The target is a DUF2383 domain-containing protein from a Calditrichota bacterium: MRYEKIKSIIDHAREFHRMIAEYYHTQSDLADIPRVKMLLEYLEHHERSIEKILSDYETDAAQKVLKSWSKYSPCEQKLEELRKMLNNPATNEEEIVRQAIVMDDCLLDLYRQLAKQTDNSSVKEILENMLSLEEHELRNLVRDSLRLYEL

The starting design is an 80-residue minibinder: SPKLKPLSEYSPAFQEFYEKVRGYRKEILANAGDDKKIDEVLLRLKADYEAFLKKPGLSEDDRDEAEYLYGALIIEAVKQ

Predicted starting complex, target first:
């Protein structure tokens, strides 16, 4: 199973972002600690913003591009790990950050693989944009201290 | 990316928000382990961010960078 339609690949990515956003939304409704609630709301917004960018791309892209075939070899093990994590809710803020890092890593691997395998420049560009957004978020999640902008 | 352009090339509204973020970060680091104080700082940050987003004349860069700073500070605060 090495070829998929571009539309199906993007639909898969949108589904993952939506599932993750729904998880963060549910956890934010349950959270009592203000900073945890704020973190979860921020994470939800991030995932929904990325899903919207992909949705807008599907609306704007030419139908022949969306129906074209691309090599696609998703890591089934990483995707299953993501699904298992979504079914095992975090119980504290440290676990929330750790889960966000794992989810971001899974999405990074997905976008790297897809961007390498597509020959369509429009598709490669959107996938590289998604990769850049997730890399930036991952850097924020893993830092020991807030990165400051130098003046 | 964190150095896409100098701070002076962002709007005055963003420059003001940026300086508030720097101040809040100092408060968070100074109060590590004090959950109540950190939560109070984050509530002020949230209010300032929401007020920032309502200001007229914001560029896409202004909004994008402010959102990243907002998220980064929340993440750092949760780790304290």
């Amino acid at each position: 199973m090495r070829y998929e339609k571009i539309k199906s690949i993007i639909d898969h990515a949108r589904e993952f972002h939506r599932m993750i956003a729904e998880y963060y939304h549910t956890q934010s409704d349950l959270a009592d600690i203000p900073r945890v609630k704020m973190l979860l709301e921020y994470l939800e917004h991030h995932e929904r913003s990325i899903e919207k960018i992909l949705s807008d791309y599907e609306t704007d892209a030419a139908q022949k591009v969306l129906k074209s075939w691309s090599k696609y070899s998703p890591c089934e093990q990483k995707l299953e790990e993501l699904r298992k994590m979504l079914n095992n809710p975090a119980t504290n803020e440290e676990e929330i950050v750790r889960q966000a890092i794992v989810m971001d890593d899974c999405l990074l691997d997905l976008y790297r693989q897809l961007a390498k395998q597509t020959d369509n420049s429009s598709v490669k560009e959107i996938l590289e944009n998604m990769l850049s957004l997730e890399e930036h978020e991952l850097r924020n999640l893993v830092r020991d201290s807030l990165r400051l902008y130098e003046l | 990316s964190p150095k896409l352009k100098p701070l002076s090339e962002y709007s005055p509204a963003f420059q003001e928000f940026y300086e508030k973020v720097r101040g809040y970060r100092k408060e968070i680091l100074a109060n590590a382990g004090d959950d109540k104080k950190i939560d109070e700082v984050l509530l002020r940050l949230k209010a300032d961010y929401e007020a920032f987003l309502k200001k007229p004349g914001l560029s896409e860069d202004d909004r994008d960078e402010a959102e990243y700073l907002y998220g980064a500070l929340i993440i750092e605060a949760v780790k304290q």

The binder's second helix lies against target Pro34, Arg35 and Met38. Its third helix also meets that patch and reaches target His45, His136, Asn140 and Leu141, while its first helix touches Leu148 and Leu151 near the target's C-terminus. Every structure and binding outcome here comes from computation, not experiment.

## Step 1: R25N and A72Q

For predicted binding, is the R25N and A72Q variant an upgrade or a downgrade? An upgrade, and it becomes the best design so far. Binder Arg25 packs against target Leu146 and Leu148; the shorter Asn25 keeps Leu148 and hydrogen-bonds to target Tyr149. Binder Ala72 only grazes target Asn140 and Leu146, whereas Gln72 brushes more of that stretch. Either edit could be responsible.

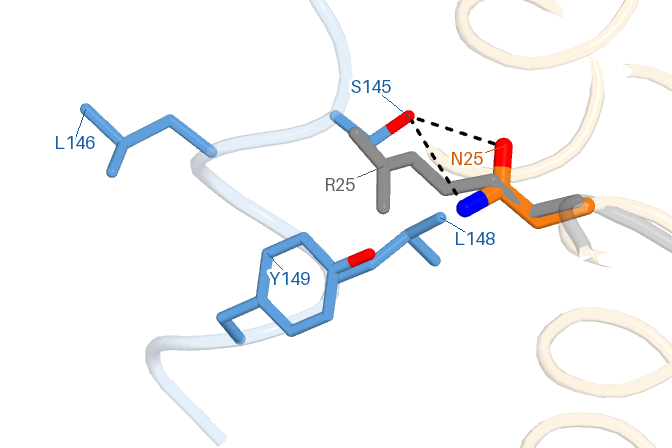
R25N near target Leu146, Leu148 and Tyr149, with the old side chain gray, the new one orange and target residues blue. Only one of the repeated predictions is pictured each time, with dashes for its possible hydrogen bonds; the discussion ignores those that don't recur across predictions.

## Step 2: A77L

True or false: A77L strengthens predicted binding? False; it gets far weaker. Binder Ala77, in the third helix, just skims target Arg35, and with leucine no reliable complex emerges. That faint contact explains little, but there may be no room for a larger side chain.

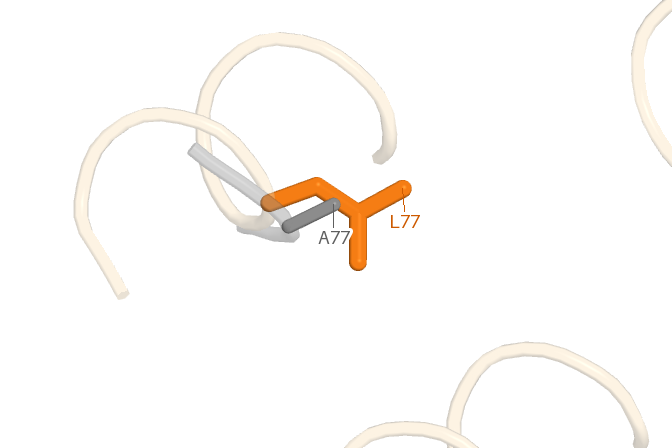
A77L, with the variant laid onto the earlier pose and no target residue close enough to draw.

## Step 3: D39T and I75W

Is D39T with I75W an upgrade over the best design so far? No, it is a large predicted downgrade, with no dependable placement on the target. Binder Asp39 normally rests on target Pro34 and forms a salt bridge with Arg35, while binder Ile75 packs against target Asn140 and Leu141. Threonine removes the charge and tryptophan adds bulk, so either could be at fault.

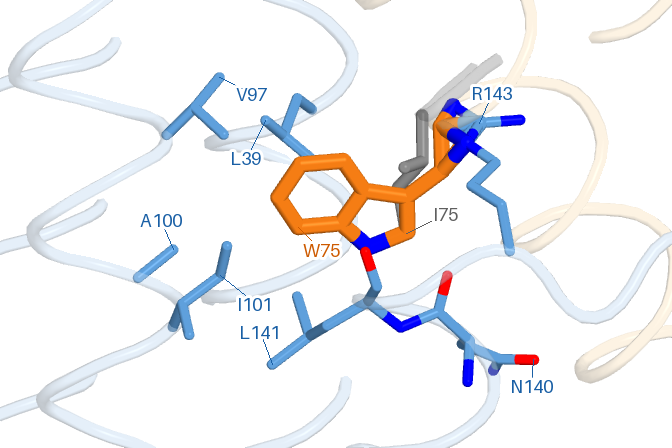
I75W among target Leu39, Val97, Asn140 and Leu141.

## Step 4: D39G

Does D39G make a better, worse or equivalent binder? A far worse one, as modelled, and its position on the target is uncertain. Glycine has no side chain to meet target Pro34 or Arg35, and its flexibility may also loosen the binder's second helix.

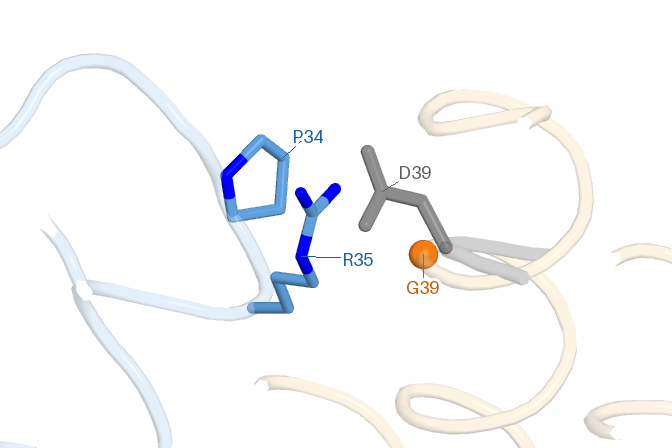
D39G beside target Pro34 and Arg35.

## Step 5: E67R

Is the E67R variant an upgrade or a downgrade for computed binding? Neither; it is a sideways move and is not kept. Binder Glu67 hydrogen-bonds to target His45, whereas Arg67 only brushes target Tyr42 and His46. Elsewhere, binder Arg22 and Gln72 gain contacts while Asn25 loses its hydrogen bond. Tolerating a charge reversal suggests that position 67 does not need an acid.

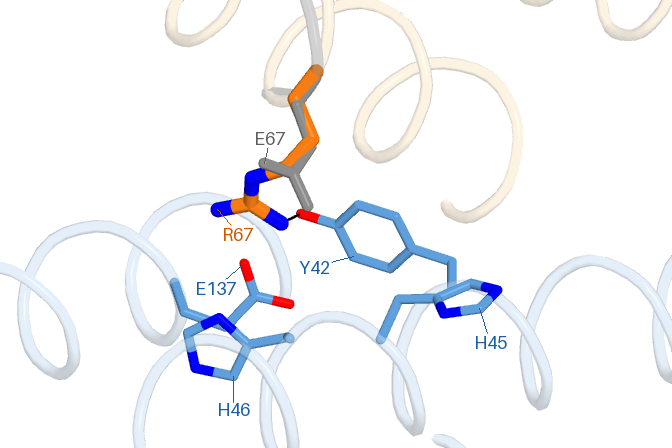
E67R near target Tyr42, His45, His46 and Glu137.

## Step 6: Y10R

True or false: Y10R improves modelled binding? False; it is essentially unchanged, so tyrosine stays. Binder Tyr10 sits in a loop and grazes target Leu151, and arginine finds no lasting partner. Binder Asn25 also lets go of target Leu148 and Tyr149, which suggests this edge contributes little.

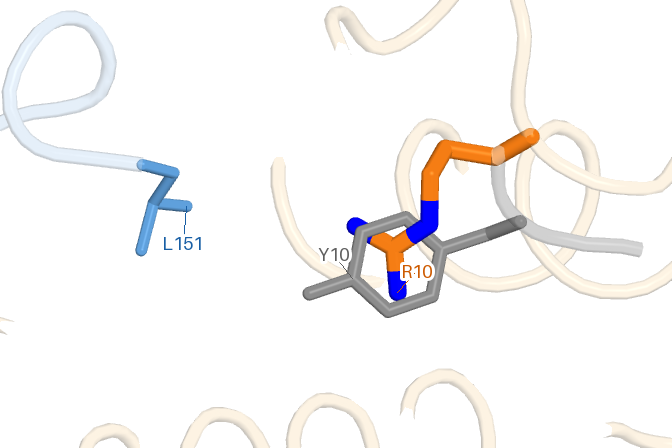
Y10R near target Leu151.

## Step 7: D39N

Is D39N an upgrade over the best design so far? No, it is a predicted downgrade. Binder Asn39 still packs on target Pro34, but trades the salt bridge to Arg35 for a hydrogen bond to that residue's backbone. Binder Asp35 also stops packing against target Arg35. Asparagine is nearly aspartate's shape, so the charge probably matters, while the remaining contacts may explain why it fares better than glycine.

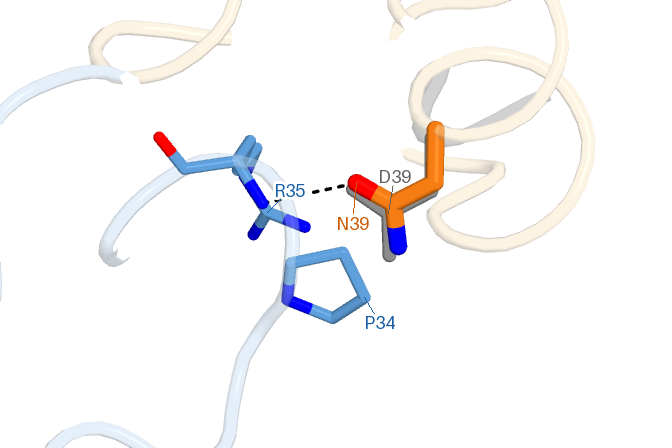
D39N beside target Pro34 and Arg35.

## Step 8: P2Q

Does P2Q give a better, worse or equivalent binder? An equivalent one by prediction, and it is not adopted. Binder Pro2, in the N-terminal loop, leans on target His136, while glutamine makes no stable contact. Despite small shifts around binder Arg22, Asn25 and Gln72, the proline's contact appears dispensable.

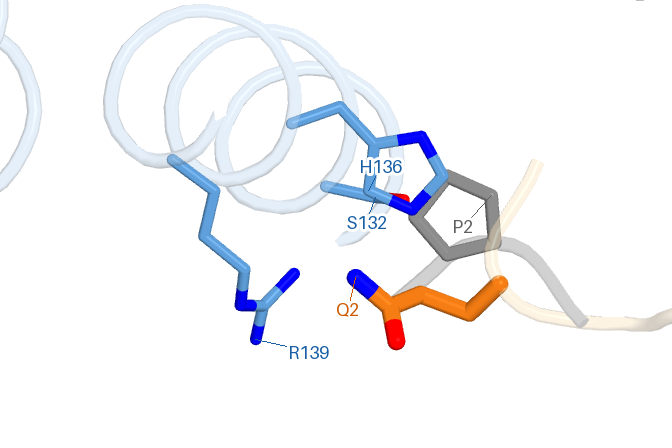
P2Q near target Ser132, His136 and Arg139.

## Step 9: E65L and E67S

For predicted binding, is E65L with E67S an upgrade or a downgrade? A downgrade. Binder Glu65 loses its salt bridge to target Arg147, and Ser67 only skims target His45, where glutamate makes a hydrogen bond. New packing from binder Asp39, Leu43 and Leu69 apparently fails to compensate. The cost cannot be split between the edits.

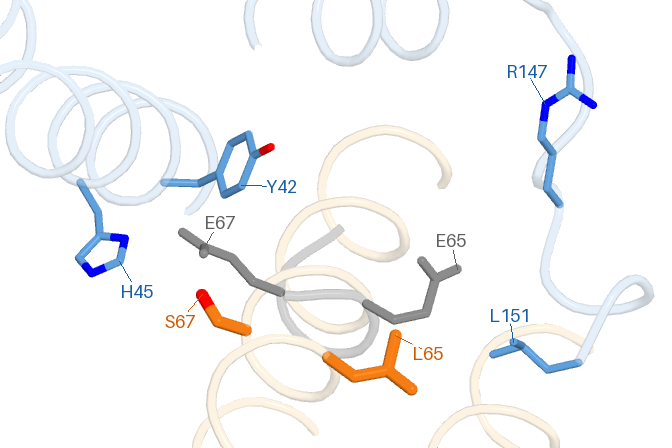
E65L and E67S with target Tyr42, His45, Arg147 and Leu151.

## Step 10: P2N and A77E

True or false: P2N with A77E strengthens computed binding? False; it gets much weaker. Neither new side chain holds onto the target. Binder Asp35 also loses its packing on target Arg35, and binder Glu67 its bond to target His45. Since P2Q is tolerated and A77L is not, A77E is the likelier cause, though this pair cannot prove it.

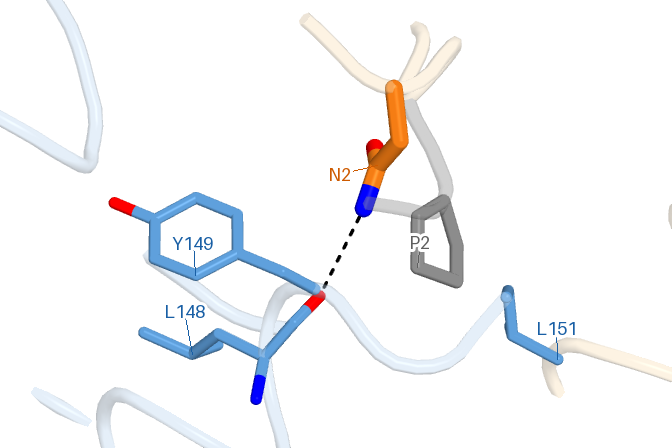
P2N with target Leu148, Tyr149 and Leu151, the old binder laid onto the new pose.

## Step 11: E65W and I74W

Is E65W with I74W an upgrade over the best design so far? No, it is a steep predicted downgrade, with no convincing bound structure. Binder Ile74 normally nestles against target Met38 and Leu39, a greasy patch that tryptophan may overfill. E65W also removes the charge that pairs with target Arg147, so the blame is uncertain.

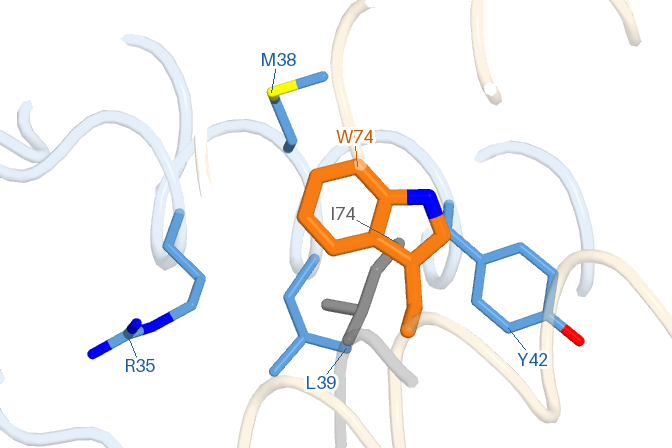
I74W among target Arg35, Met38, Leu39 and Tyr42.

## Step 12: L42Y and V78I

Do L42Y and V78I make a better, worse or equivalent binder? A far worse one in the prediction, which cannot place it reliably. Binder Leu42 packs on target Arg35 and Met38, and binder Val78 on target Arg35, Leu39 and Glu93. Both edits add volume around the same arginine, so crowding by either is plausible.

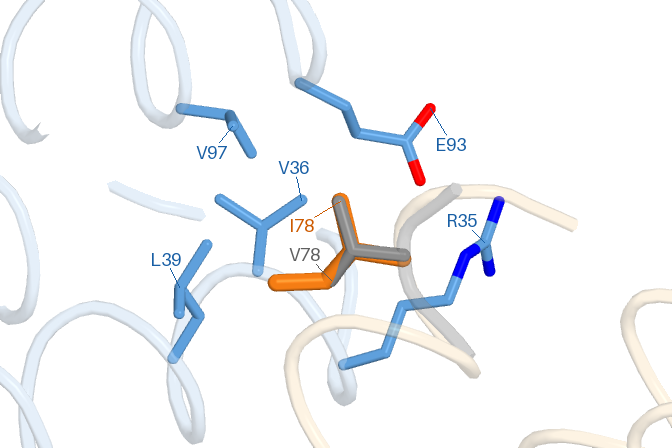
V78I near target Arg35, Leu39, Glu93 and Val97, with the variant laid onto the earlier pose.

## Step 13: E67F

For modelled binding, is the E67F variant an upgrade or a downgrade? An upgrade, and it joins R25N and A72Q in the best design so far. Binder position 67 gives up its hydrogen bond to target His45 and instead packs against Tyr42, His45 and His46. Binder Tyr68 gains packing on target His46, and binder Gln72 on target Asn140, though Asn25 loses its hydrogen bond. These target rings probably suit a flat, nonpolar partner better than glutamate, arginine or serine.

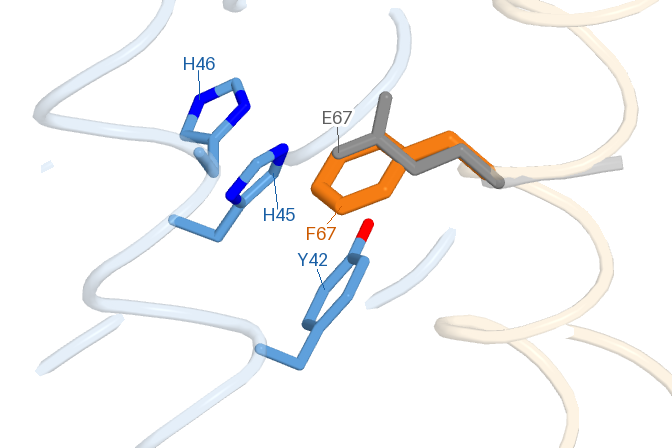
E67F beside target Tyr42, His45 and His46.

## Step 14: Q72W

True or false: Q72W strengthens predicted binding? False; it is about the same, so glutamine remains. Binder Gln72 now packs on target Asn140 and hydrogen-bonds to Arg143. Tryptophan gives up that bond but packs on both residues and on target Tyr149, while binder Glu65, Tyr68 and Leu69 gain contacts. The gains may simply offset the lost bond.

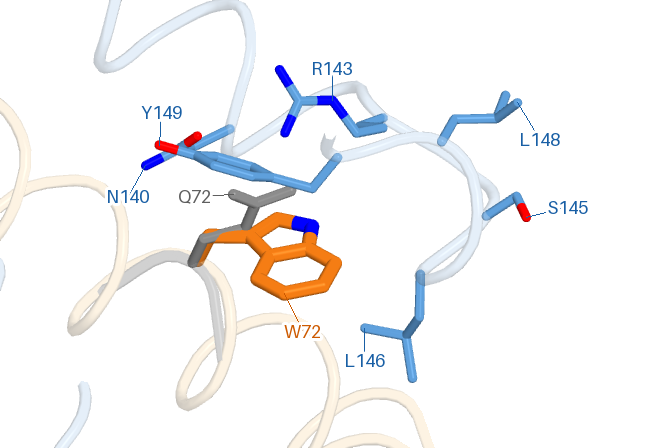
Q72W near target Asn140, Arg143 and Tyr149.

## Step 15: F67S and Y70D

Is F67S with Y70D an upgrade over the best design so far? No, it is a computed downgrade. Binder Phe67 covers target Tyr42, His45 and His46, and binder Tyr70 rests on target Met38. Their small polar replacements keep no steady contact, and the binder sits differently. Lost ring packing is a likely reason, though each edit's share is unknown.

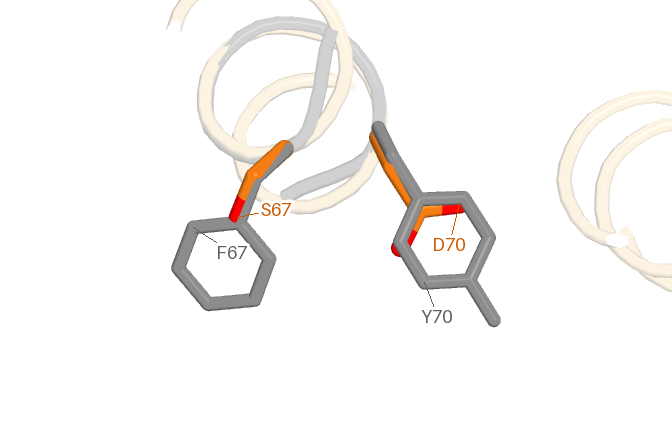
F67S and Y70D, with the old binder laid onto the new pose and no target residue close enough to draw.

## Step 16: L42E and L73G

Do L42E and L73G yield a better, worse or equivalent binder? A worse one, as predicted, bound in a different arrangement. Binder Glu42 loses leucine's packing on target Arg35 and Met38. Binder position 73 has no lasting target contact before or after, although glycine could weaken the third helix. Either edit might explain the decline.

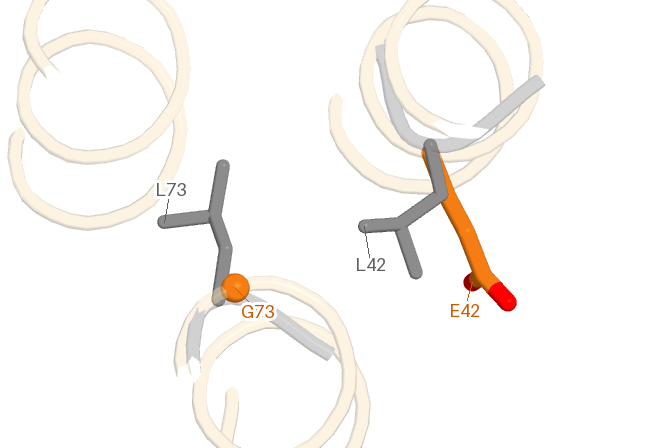
L42E and L73G, with the old binder laid onto the new pose and no target residue near enough to show.

## Step 17: P2L and I75G

For predicted binding, is P2L with I75G an upgrade or a downgrade? A downgrade. Binder Leu2 packs on target Leu133, where proline merely grazes Ser132. Binder Gly75, however, loses isoleucine's hold on target Asn140 and Leu141 and only skims Leu39. That loss probably outweighs the gain in the loop, though neither edit is tested alone.

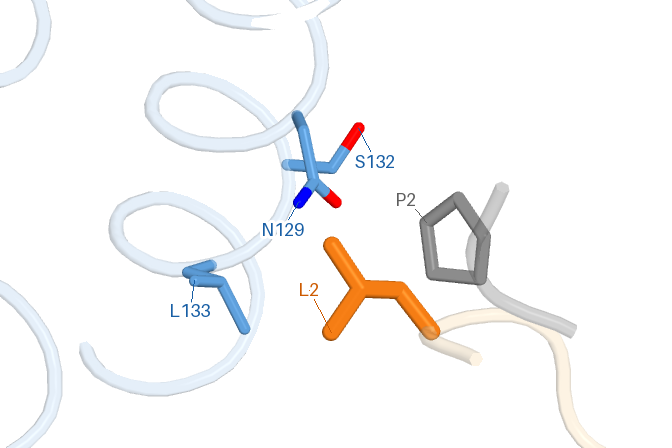
P2L near target Asn129, Ser132 and Leu133.

## What the target wants

The best design overall carries R25N, A72Q and E67F: SPKLKPLSEYSPAFQEFYEKVRGYNKEILANAGDDKKIDEVLLRLKADYEAFLKKPGLSEDDRDEAFYLYGQLIIEAVKQ

Its interface is modelled with confidence, and its predicted binding is far better than the starting design's.

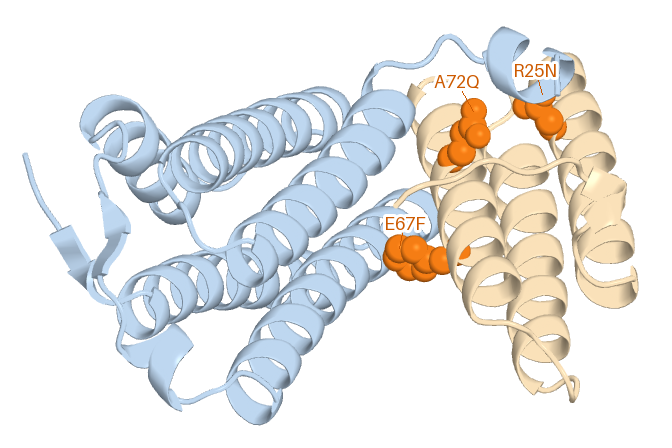
The final complex, with the target pale blue, the binder pale orange and side chains that differ from the start as orange spheres.

The predictions favor acidic side chains at binder positions 35 and 39, facing target Arg35, and an aromatic ring at 67 against target Tyr42, His45 and His46. They favor keeping binder Leu42, Tyr70, Ile74 and Val78 around target Met38 and Leu39, and binder Ile75 against target Asn140 and Leu141, although edits at these positions come only in pairs. Binder Tyr68 against target His136 and Glu137, and binder Lys79 bonding to the backbone of target Leu141 and Arg143, also carry the modelled interface but are untested.

Glutamine and tryptophan do about equally well at binder position 72, and loop positions 2 and 10 appear forgiving. The predictions argue against removing the charge at binder position 39, enlarging Ala77, or either swelling or stripping away the nonpolar side chains at the center of the interface.